A binder for this site has to cover exposed aromatic and aliphatic side chains while also accommodating the charged and polar groups scattered among them. Burying a nonpolar surface is generally favorable, but burying a charge without a partner is costly. The target is a DUF4240 domain-containing protein from Actinomycetes, and the binder is a 64-residue minibinder with two helices.

Target sequence: MREDLREELARRTEADQQVRNAWLAITSTRHSDPAGRDGAAGTDAADPAEREVLADRMREIDADNTAWLRAVIAEHGWPGETLVGPVGASDAWLIAQHADHDPEFQAECLELLRAAVVAGDASTRHLAYLTDRVLCARDEPQIYGTQFWRGPQGTDALGPRPIADPEHLDARRAAAGLEPFATYLAHMTA

Starting binder sequence: MKNKKLSGGERFDKREKRKRKLIKEIIKKLKKLEKKFEKGKITREKYQERYNELWDALYFVANL

Predicted complex (target, then binder):
């Protein structure tokens, strides 16, 4: 196992999660009135400039993590459980999952991850999520029902993106180690 | 056996559990916002800004 790669994966995914958590906190939490009044507490929108700073930081982190993971892959191949341990492999998957700015790289990672799963060196749940991410980036029906949106206009209640062959969805989810779709849907839309 | 043999998949499970908690919290905030607007406690402009913001957050969490 390459302990140095495992530790770097941990640092990079911590940075990824910290900026995402900061963006969520500022976006989902009310902001005080500059005059100090709290009469409309919990209803003031976040400062757009603060949201944009964090969004820019997130894009920088995602781009840097993508470039780093691409270099790791070029030298070592996909960082699976043998190379970086199960936690490190989860972190590598997260970096690929968040490489939305580079859908070609995500698709490359998908094929490498698939081969790693066949070799018993990666998680079937990670493969299911990245499969759906790549398909959804191509505007194609997802396989496992892991990706959600607000409909084609961005105005609907949160729901799943289109799902291929919905009659057999739960069989595919079970084979991948995912909970039944109705259970997942209830958690995502409660 | 239950405490010392945690799998590598537990980082994934921890993220999923956190995602579900955040979704519940954001949906609760959306419901409160709607009630305040219905009671005339906020303007339509402030309602719409906060509504869009909370839905942006909800979409973001759903796709972590």
């Amino acid at each position: 196992m390459r302990e140095d790669l495992r530790e770097e994966l941990a640092r990079r995914t911590e940075a990824d999660q910290q900026v995402r958590n900061a963006w969520l906190a500022i976006t989902s939490t009310r902001h005080s009135d500059p005059a100090g009044r709290d009469g409309a507490a919990g209803t003031d929108a976040a400062d757009p400039a603060e949201r944009e700073v964090l969004a820019d930081r997130m894009r920088e982190i995602d781009a840097d993590n993508t470039a780093w993971l691409r270099a790791v892959i070029a030298e070592h191949g996909w960082p699976g459980e043998t190379l970086v341990g199960p936690v490190g492999a989860s972190d590598a998957w997260l970096i690929a999952q968040h490489a939305d700015h580079d859908p070609e790289f995500q698709a490359e990672c998908l094929e490498l991850l698939r081969a790693a799963v066949v070799a018993g060196d990666a998680s079937t749940r990670h493969l299911a999520y990245l499969t759906d991410r790549v398909l959804c980036a191509r505007d194609e029906p997802q396989i496992y029902g892991t990706q959600f949106w607000r409909g084609p206009q961005g105005t609907d209640a949160l729901g799943p993106r289109p799902i291929a062959d919905p009659e057999h969805l739960d069989a595919r989810r079970a084979a991948a180690g995912l909970e039944p779709f109705a259970t997942y849907l209830a958690h995502m839309t409660a | 056996m239950k405490n010392k043999k945690l799998s590598g998949g537990e980082r994934f499970d921890k993220r999923e559990k956190r995602k579900r908690k955040l979704i519940k919290e954001i949906i609760k905030k959306l419901k409160k916002l709607e009630k305040k607007f219905e009671k005339g406690k906020i303007t339509r402009e402030k309602y719409q800004e906060r509504y869009n913001e909370l839905w942006d957050a909800l979409y973001f969490v759903a796709n972590l």

The binder's first helix runs past the target's Asp91, Arg125, Tyr129 and Met188, while its second meets the target's Trp23, Leu24, Arg150 and Leu158. Every structure and effect described here comes from computation, with nothing measured in a laboratory. Mutations always refer to the binder, and each variant is built from and compared with the incumbent, the best design so far.

With E16S+L33N+W55Y+A62M, predicted binding is much weaker. Ser16 loses the hydrogen bond that Glu16 makes to the target's Tyr129, and Tyr55 keeps the target's Arg150 and Leu158 but loses Ala157. Met62 reaches beyond the target's Leu158 to Phe148 and Met188, while position 33 has no lasting contact either way. The loss cannot be assigned to any one mutation.

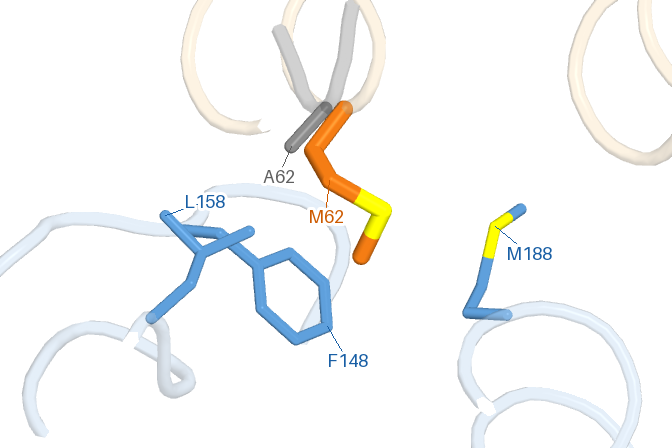
A62M beside the target's Phe148, Leu158 and Met188, with the old side chain in gray, the new one in orange and target residues in blue. In every panel, a dashed line is a polar contact in that particular model; only those that persist from model to model count as bonds in the text.

A62Y alone is predicted to weaken binding. Where Ala62 touches only the target's Leu158, tyrosine adds Phe148 and Met188, including a hydrogen bond to the Met188 backbone. However, the binder's neighboring Asn63 rearranges its hydrogen bonds, and its Lys19 leaves Met188. A bulky residue here may gain contacts at the expense of the surrounding fit.

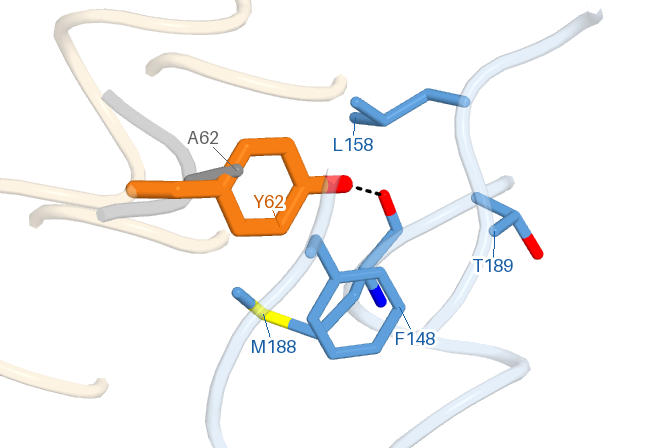
A62Y with the target's Phe148, Leu158, Met188 and Thr189.

Predicted affinity decreases sharply with I23K. In the incumbent, Ile23 rests against the target's Met188, whereas the variant cannot be placed on the target with confidence. A plausible explanation is that this nonpolar contact poorly tolerates a charged lysine.

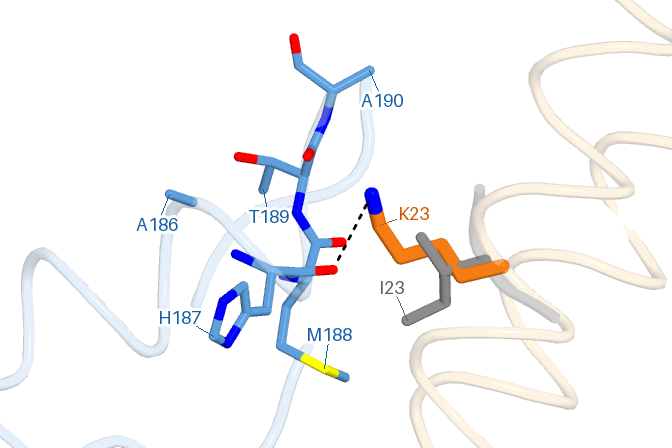
I23K near the target's His187, Met188, Thr189 and Ala190.

The variant R15L+R18F+I27L+A57V is expected to be a weaker binder. Leu15 gives up arginine's salt bridge to the target's Asp91 and hydrogen bond to Ser90, and Phe18 only grazes the target's Asn21, formerly a hydrogen-bond partner. Leu27 preserves the contacts of isoleucine, while Val57 extends from the target's Thr27 to Trp23 and Ser28. Either lost polar bonds or added bulk could be responsible.

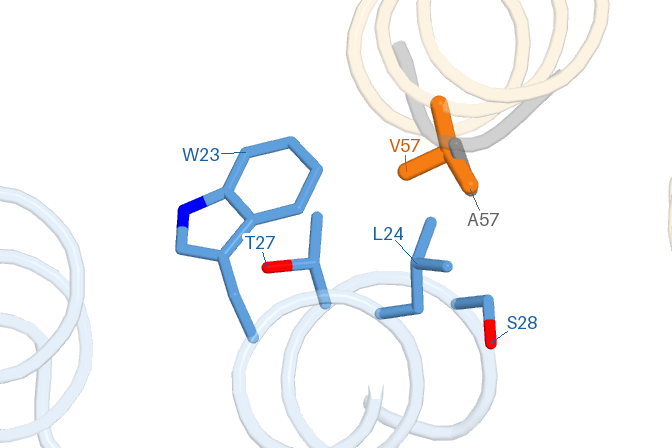
A57V among the target's Trp23, Leu24, Thr27 and Ser28.

For K19E+L54I+L58Y+Y59W, predicted binding is far weaker. The incumbent's Lys19 hydrogen-bonds to the target's Tyr184, while its Leu54, Leu58 and Tyr59 lie against the target's Ser28, Leu158 and Trp149, respectively. The variant combines a charge reversal with reshaped side chains and yields no reliable bound arrangement, so its new contacts are unknown.

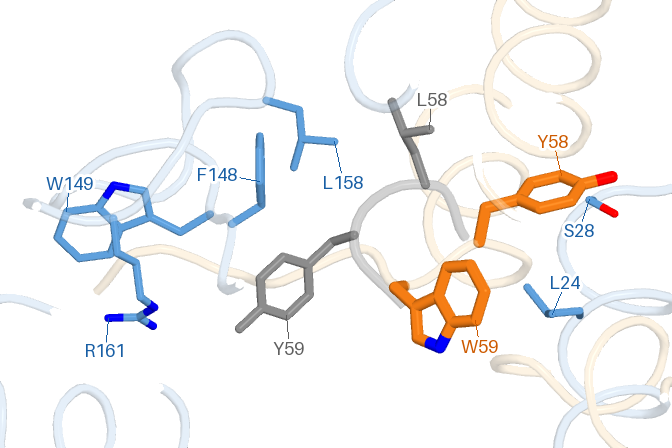
Y59W and L58Y, laid onto the earlier design's pose, near the target's Phe148, Trp149 and Leu158.

E16Y+R50T+W55I+A57V is predicted to weaken binding. Tyr16 trades the target's Tyr129 for Glu179, Tyr184 and His187. Thr50 touches the target's His31 but loses arginine's hydrogen bonds to the backbone of Thr27 and Ser28. Ile55 retains only the target's Arg150, and Val57 again reaches Trp23. Valine at 57 has now appeared in two unfavorable combinations, though never alone.

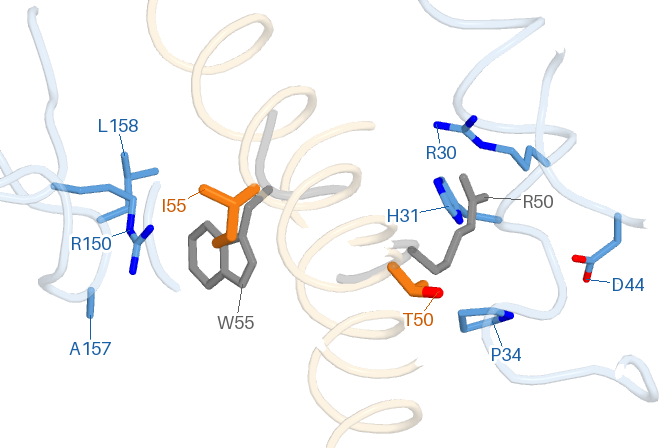
R50T and W55I with the target's Arg30, His31, Arg150, Ala157 and Leu158.

Predicted affinity is essentially unchanged by L33F+Y51Q+W55D+D56F. Asp55 exchanges tryptophan's broad contact for a salt bridge with the target's Arg150. Phe56 makes the opposite trade, giving up a salt bridge with the target's Arg51 to lean on Trp23. Positions 33 and 51 make little contact before or after. Gains and losses may cancel, and the starting design remains the incumbent.

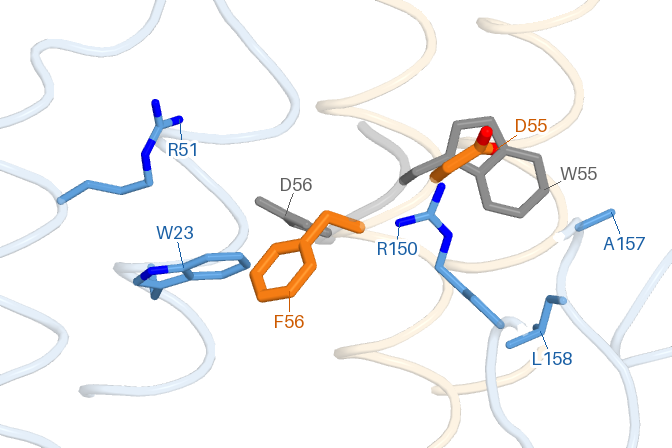
W55D and D56F with the target's Trp23, Arg51, Arg150 and Leu158.

With R20F, predicted binding is much stronger. The binder's Arg20 forms a salt bridge with the target's Glu179 and a hydrogen bond with His187. Phenylalanine abandons both bonds and settles against the target's Tyr184, His187 and Met188. These rings and the methionine probably suit a nonpolar aromatic partner better than a flexible cation, which must shed water to bind. R20F is carried forward in the new incumbent.

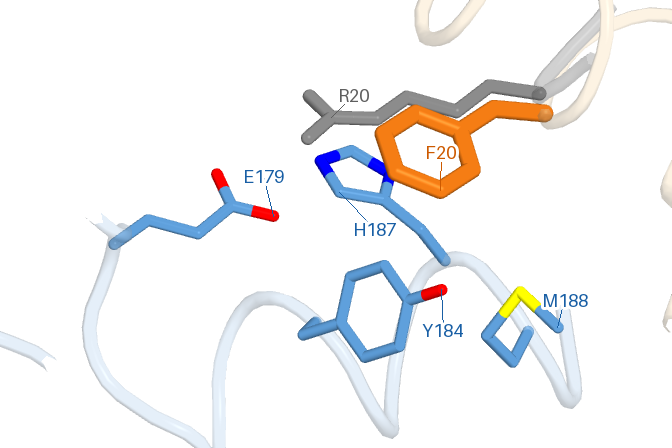
R20F with the target's Glu179, Tyr184, His187 and Met188.

Predicted affinity increases with E16Q+K17S+R18H+E34K. Gln16 and His18 preserve the hydrogen bonds to the target's Tyr129 and Asn21, and positions 17 and 34 make no persistent contact before or after. Elsewhere, the binder's Tyr51 gains a hydrogen bond to the target's Arg150. Keeping polar bonds with less charge may help, but the contacts do not single out a cause. All four mutations join R20F in the incumbent.

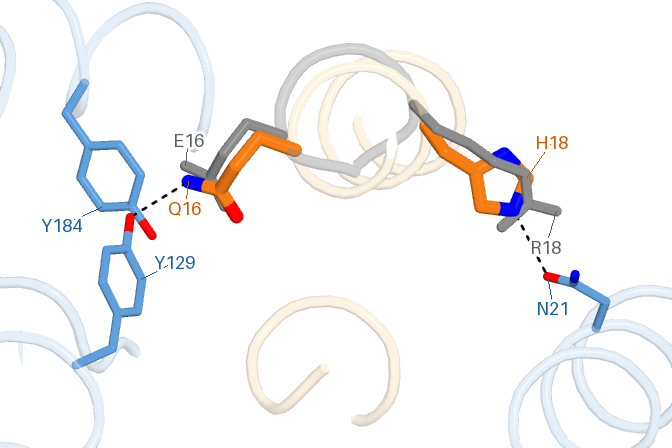
E16Q and R18H with the target's Asn21, Tyr129 and Tyr184.

R50L leaves predicted binding about the same. Arg50 hydrogen-bonds to the backbone of the target's Thr27 and Ser28, but also sits close to the like charge of the target's Arg30. Leucine removes both the bonds and the likely repulsion, and touches the target's His31 and Ala45 instead. The exchange appears even, and the incumbent stays.

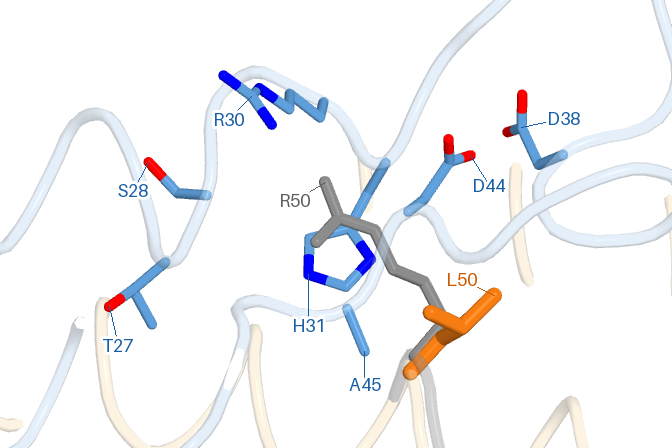
R50L near the target's Thr27, Ser28, Arg30, His31 and Ala45.

The variant R15H+I27T+Y51R+D56P is expected to bind about as well as the incumbent. His15 hydrogen-bonds to the target's Gln17 in place of Ser90 and Asp91, and Thr27 of the binder keeps only the target's Ala190. The binder's Arg51 pairs with the target's Asp156 but approaches the positive Arg150, while Pro56 loses the salt bridge to the target's Arg51. The original salt bridges from positions 15 and 56 thus seem dispensable, at least in this combination.

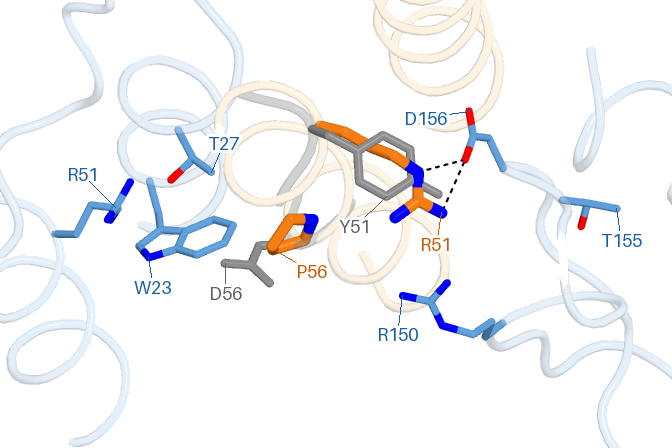
Y51R and D56P with the target's Trp23, Arg51, Arg150 and Asp156.

R11K+F12W+K19W+F20N is predicted to weaken binding greatly. Lys11 keeps the salt bridge to the target's Asp91, and Trp12 meets the same residues as phenylalanine. Trp19, however, swaps a hydrogen bond to the target's Tyr184 for contact with Leu24, and Asn20 retains only His187. Given the effect of R20F alone, losing that ring is a likely contributor, though the other mutations may share the cost.

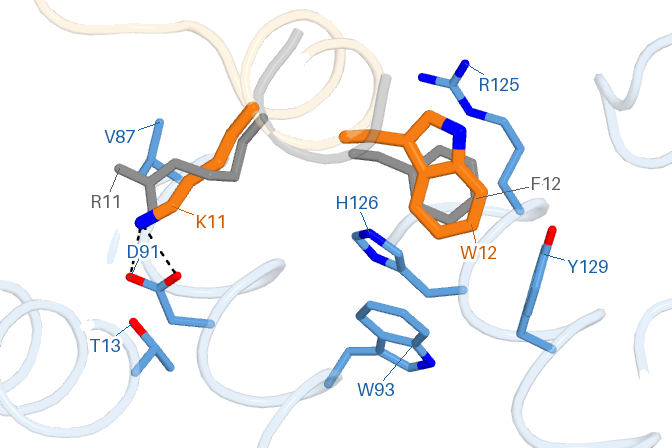
F12W and R11K with the target's Val87, Asp91, Trp93, Arg125, His126 and Tyr129.

G9E brings no appreciable change in predicted affinity. Glutamate keeps glycine's backbone hydrogen bond to the target's Arg125 and adds a salt bridge to it. The binder's Asp13 already pairs with that arginine, which may leave little for another carboxylate to gain. The incumbent keeps Gly9.

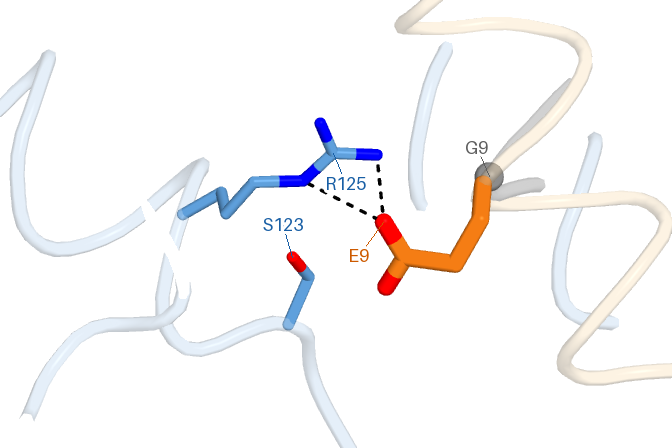
G9E beside the target's Ser123 and Arg125.

Predicted binding is far weaker for F20T+A57G+Y59N+F60N. The mutations remove the ring facing the target's Tyr184 and Met188, the methyl group against Thr27 and Ser28, the ring on Trp149, and the ring amid the target's Arg20, Trp23, Leu24 and Met58. No dependable complex emerges. Stripping so much nonpolar surface is a reasonable explanation, and glycine may also loosen the helix.

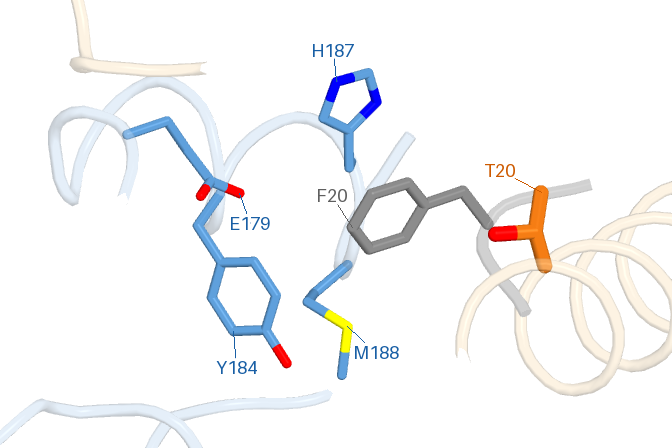
F20T, laid onto the earlier design's pose, with the target's Glu179, Tyr184, His187 and Met188.

The variant L54I+L58F+V61W+N63Q is expected to be a much weaker binder. Ile54 and Phe58 only brush the target, where the leucines sit against Ser28 and Leu158. Trp61 leaves valine's partner, the target's Leu24, for the target's Arg20. Gln63 keeps a backbone hydrogen bond to the target's Arg133 and adds bonds to His98 and Phe148. All of the replacements at 54, 58 and 61 are hydrophobic, which suggests that shape matters along this helix as well.

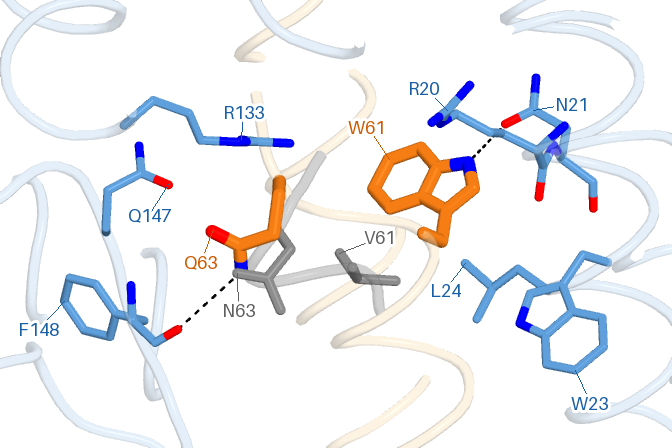
N63Q and V61W with the target's Arg20, Leu24, Arg133 and Phe148.

With Y51N, predicted binding holds roughly steady. Tyr51 hydrogen-bonds to the target's Arg150 and Asp156, whereas the shorter asparagine scarcely reaches Arg150. The binder's Lys34 picks up a salt bridge with Asp156, which may compensate. The mutation is not kept.

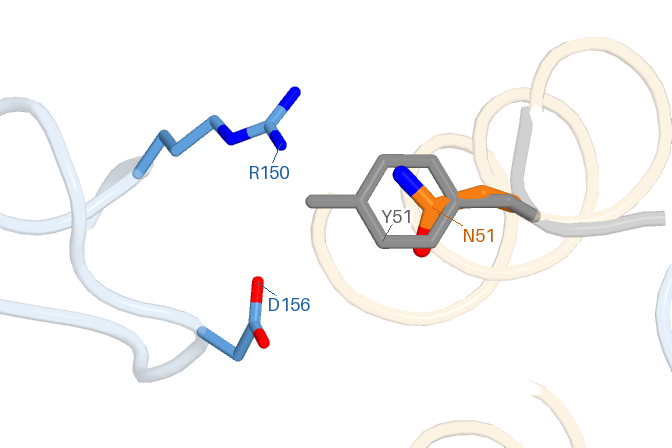
Y51N beside the target's Arg150 and Asp156.

K29N is predicted neither to strengthen nor to weaken binding. Asparagine keeps lysine's hydrogen bond to the backbone of the target's Ser28 and drops the one to the target's Thr29. That bond also disappears in other variants with unchanged predictions, so it probably adds little. The incumbent stands.

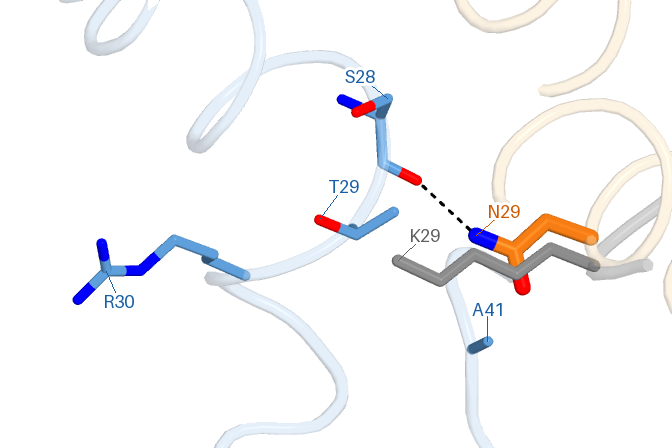
K29N near the target's Ser28, Thr29 and Arg30.

Predicted affinity stays about level with I27V. The smaller valine still touches the target's Ala190 but no longer reaches Thr189. This contact, at the very end of the target chain, seems to tolerate some trimming, and the incumbent is retained.

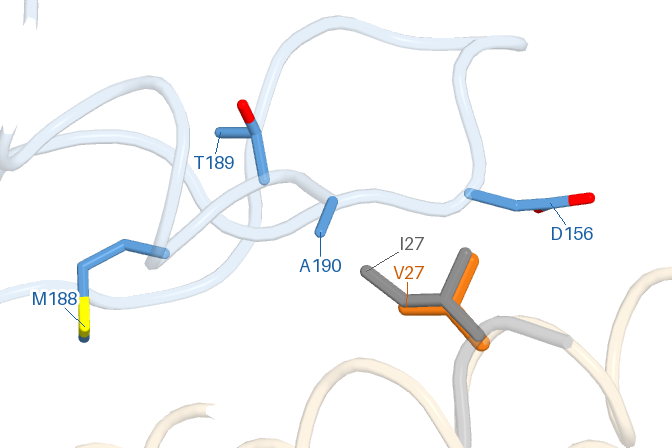
I27V with the target's Met188, Thr189 and Ala190.

The best design overall is therefore the starting binder with E16Q+K17S+R18H+R20F+E34K. Its interface is modelled with confidence, and its predicted binding is much stronger than that of the start.

Final binder sequence: MKNKKLSGGERFDKRQSHKFKLIKEIIKKLKKLKKKFEKGKITREKYQERYNELWDALYFVANL

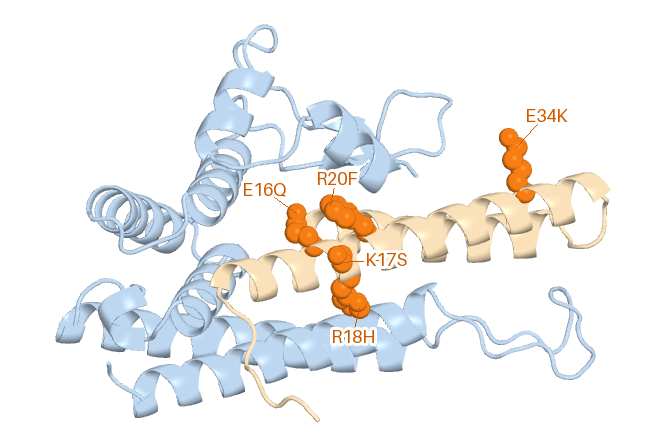
The final complex, with the target in pale blue, the binder in pale orange and side chains that differ from the start as orange spheres.

The predictions favor, above all, nonpolar coverage of the target's Tyr184, His187 and Met188, with an aromatic ring at binder position 20 and an aliphatic residue at 23. Single mutations support a preference for phenylalanine over arginine at 20, isoleucine over lysine at 23, and alanine over tyrosine at 62, where the binder faces the target's Phe148 and Leu158.

Evidence from combined mutations is less specific. It favors keeping the second helix's closely fitted Leu54, Ala57, Leu58 and Val61, along with the rings of Tyr59 and Phe60, which cover the target's Trp149 and its patch around Trp23 and Leu24. On the first helix, it favors neutral hydrogen-bonding residues at 16 and 18, facing the target's Tyr129 and Asn21, and keeping Lys19 for Tyr184. The binder's Phe12 also covers the target's Trp93, His126 and Tyr129, although its contribution is never isolated.

Binder positions 9, 27, 29, 50 and 51 each accept a substitution with little predicted effect, and an extra salt bridge is no guarantee of a gain. What the predictions discourage is charge against the target's Met188, added bulk near the end of the second helix, and the replacement of interface rings with small polar side chains at 20, 59 and 60 together.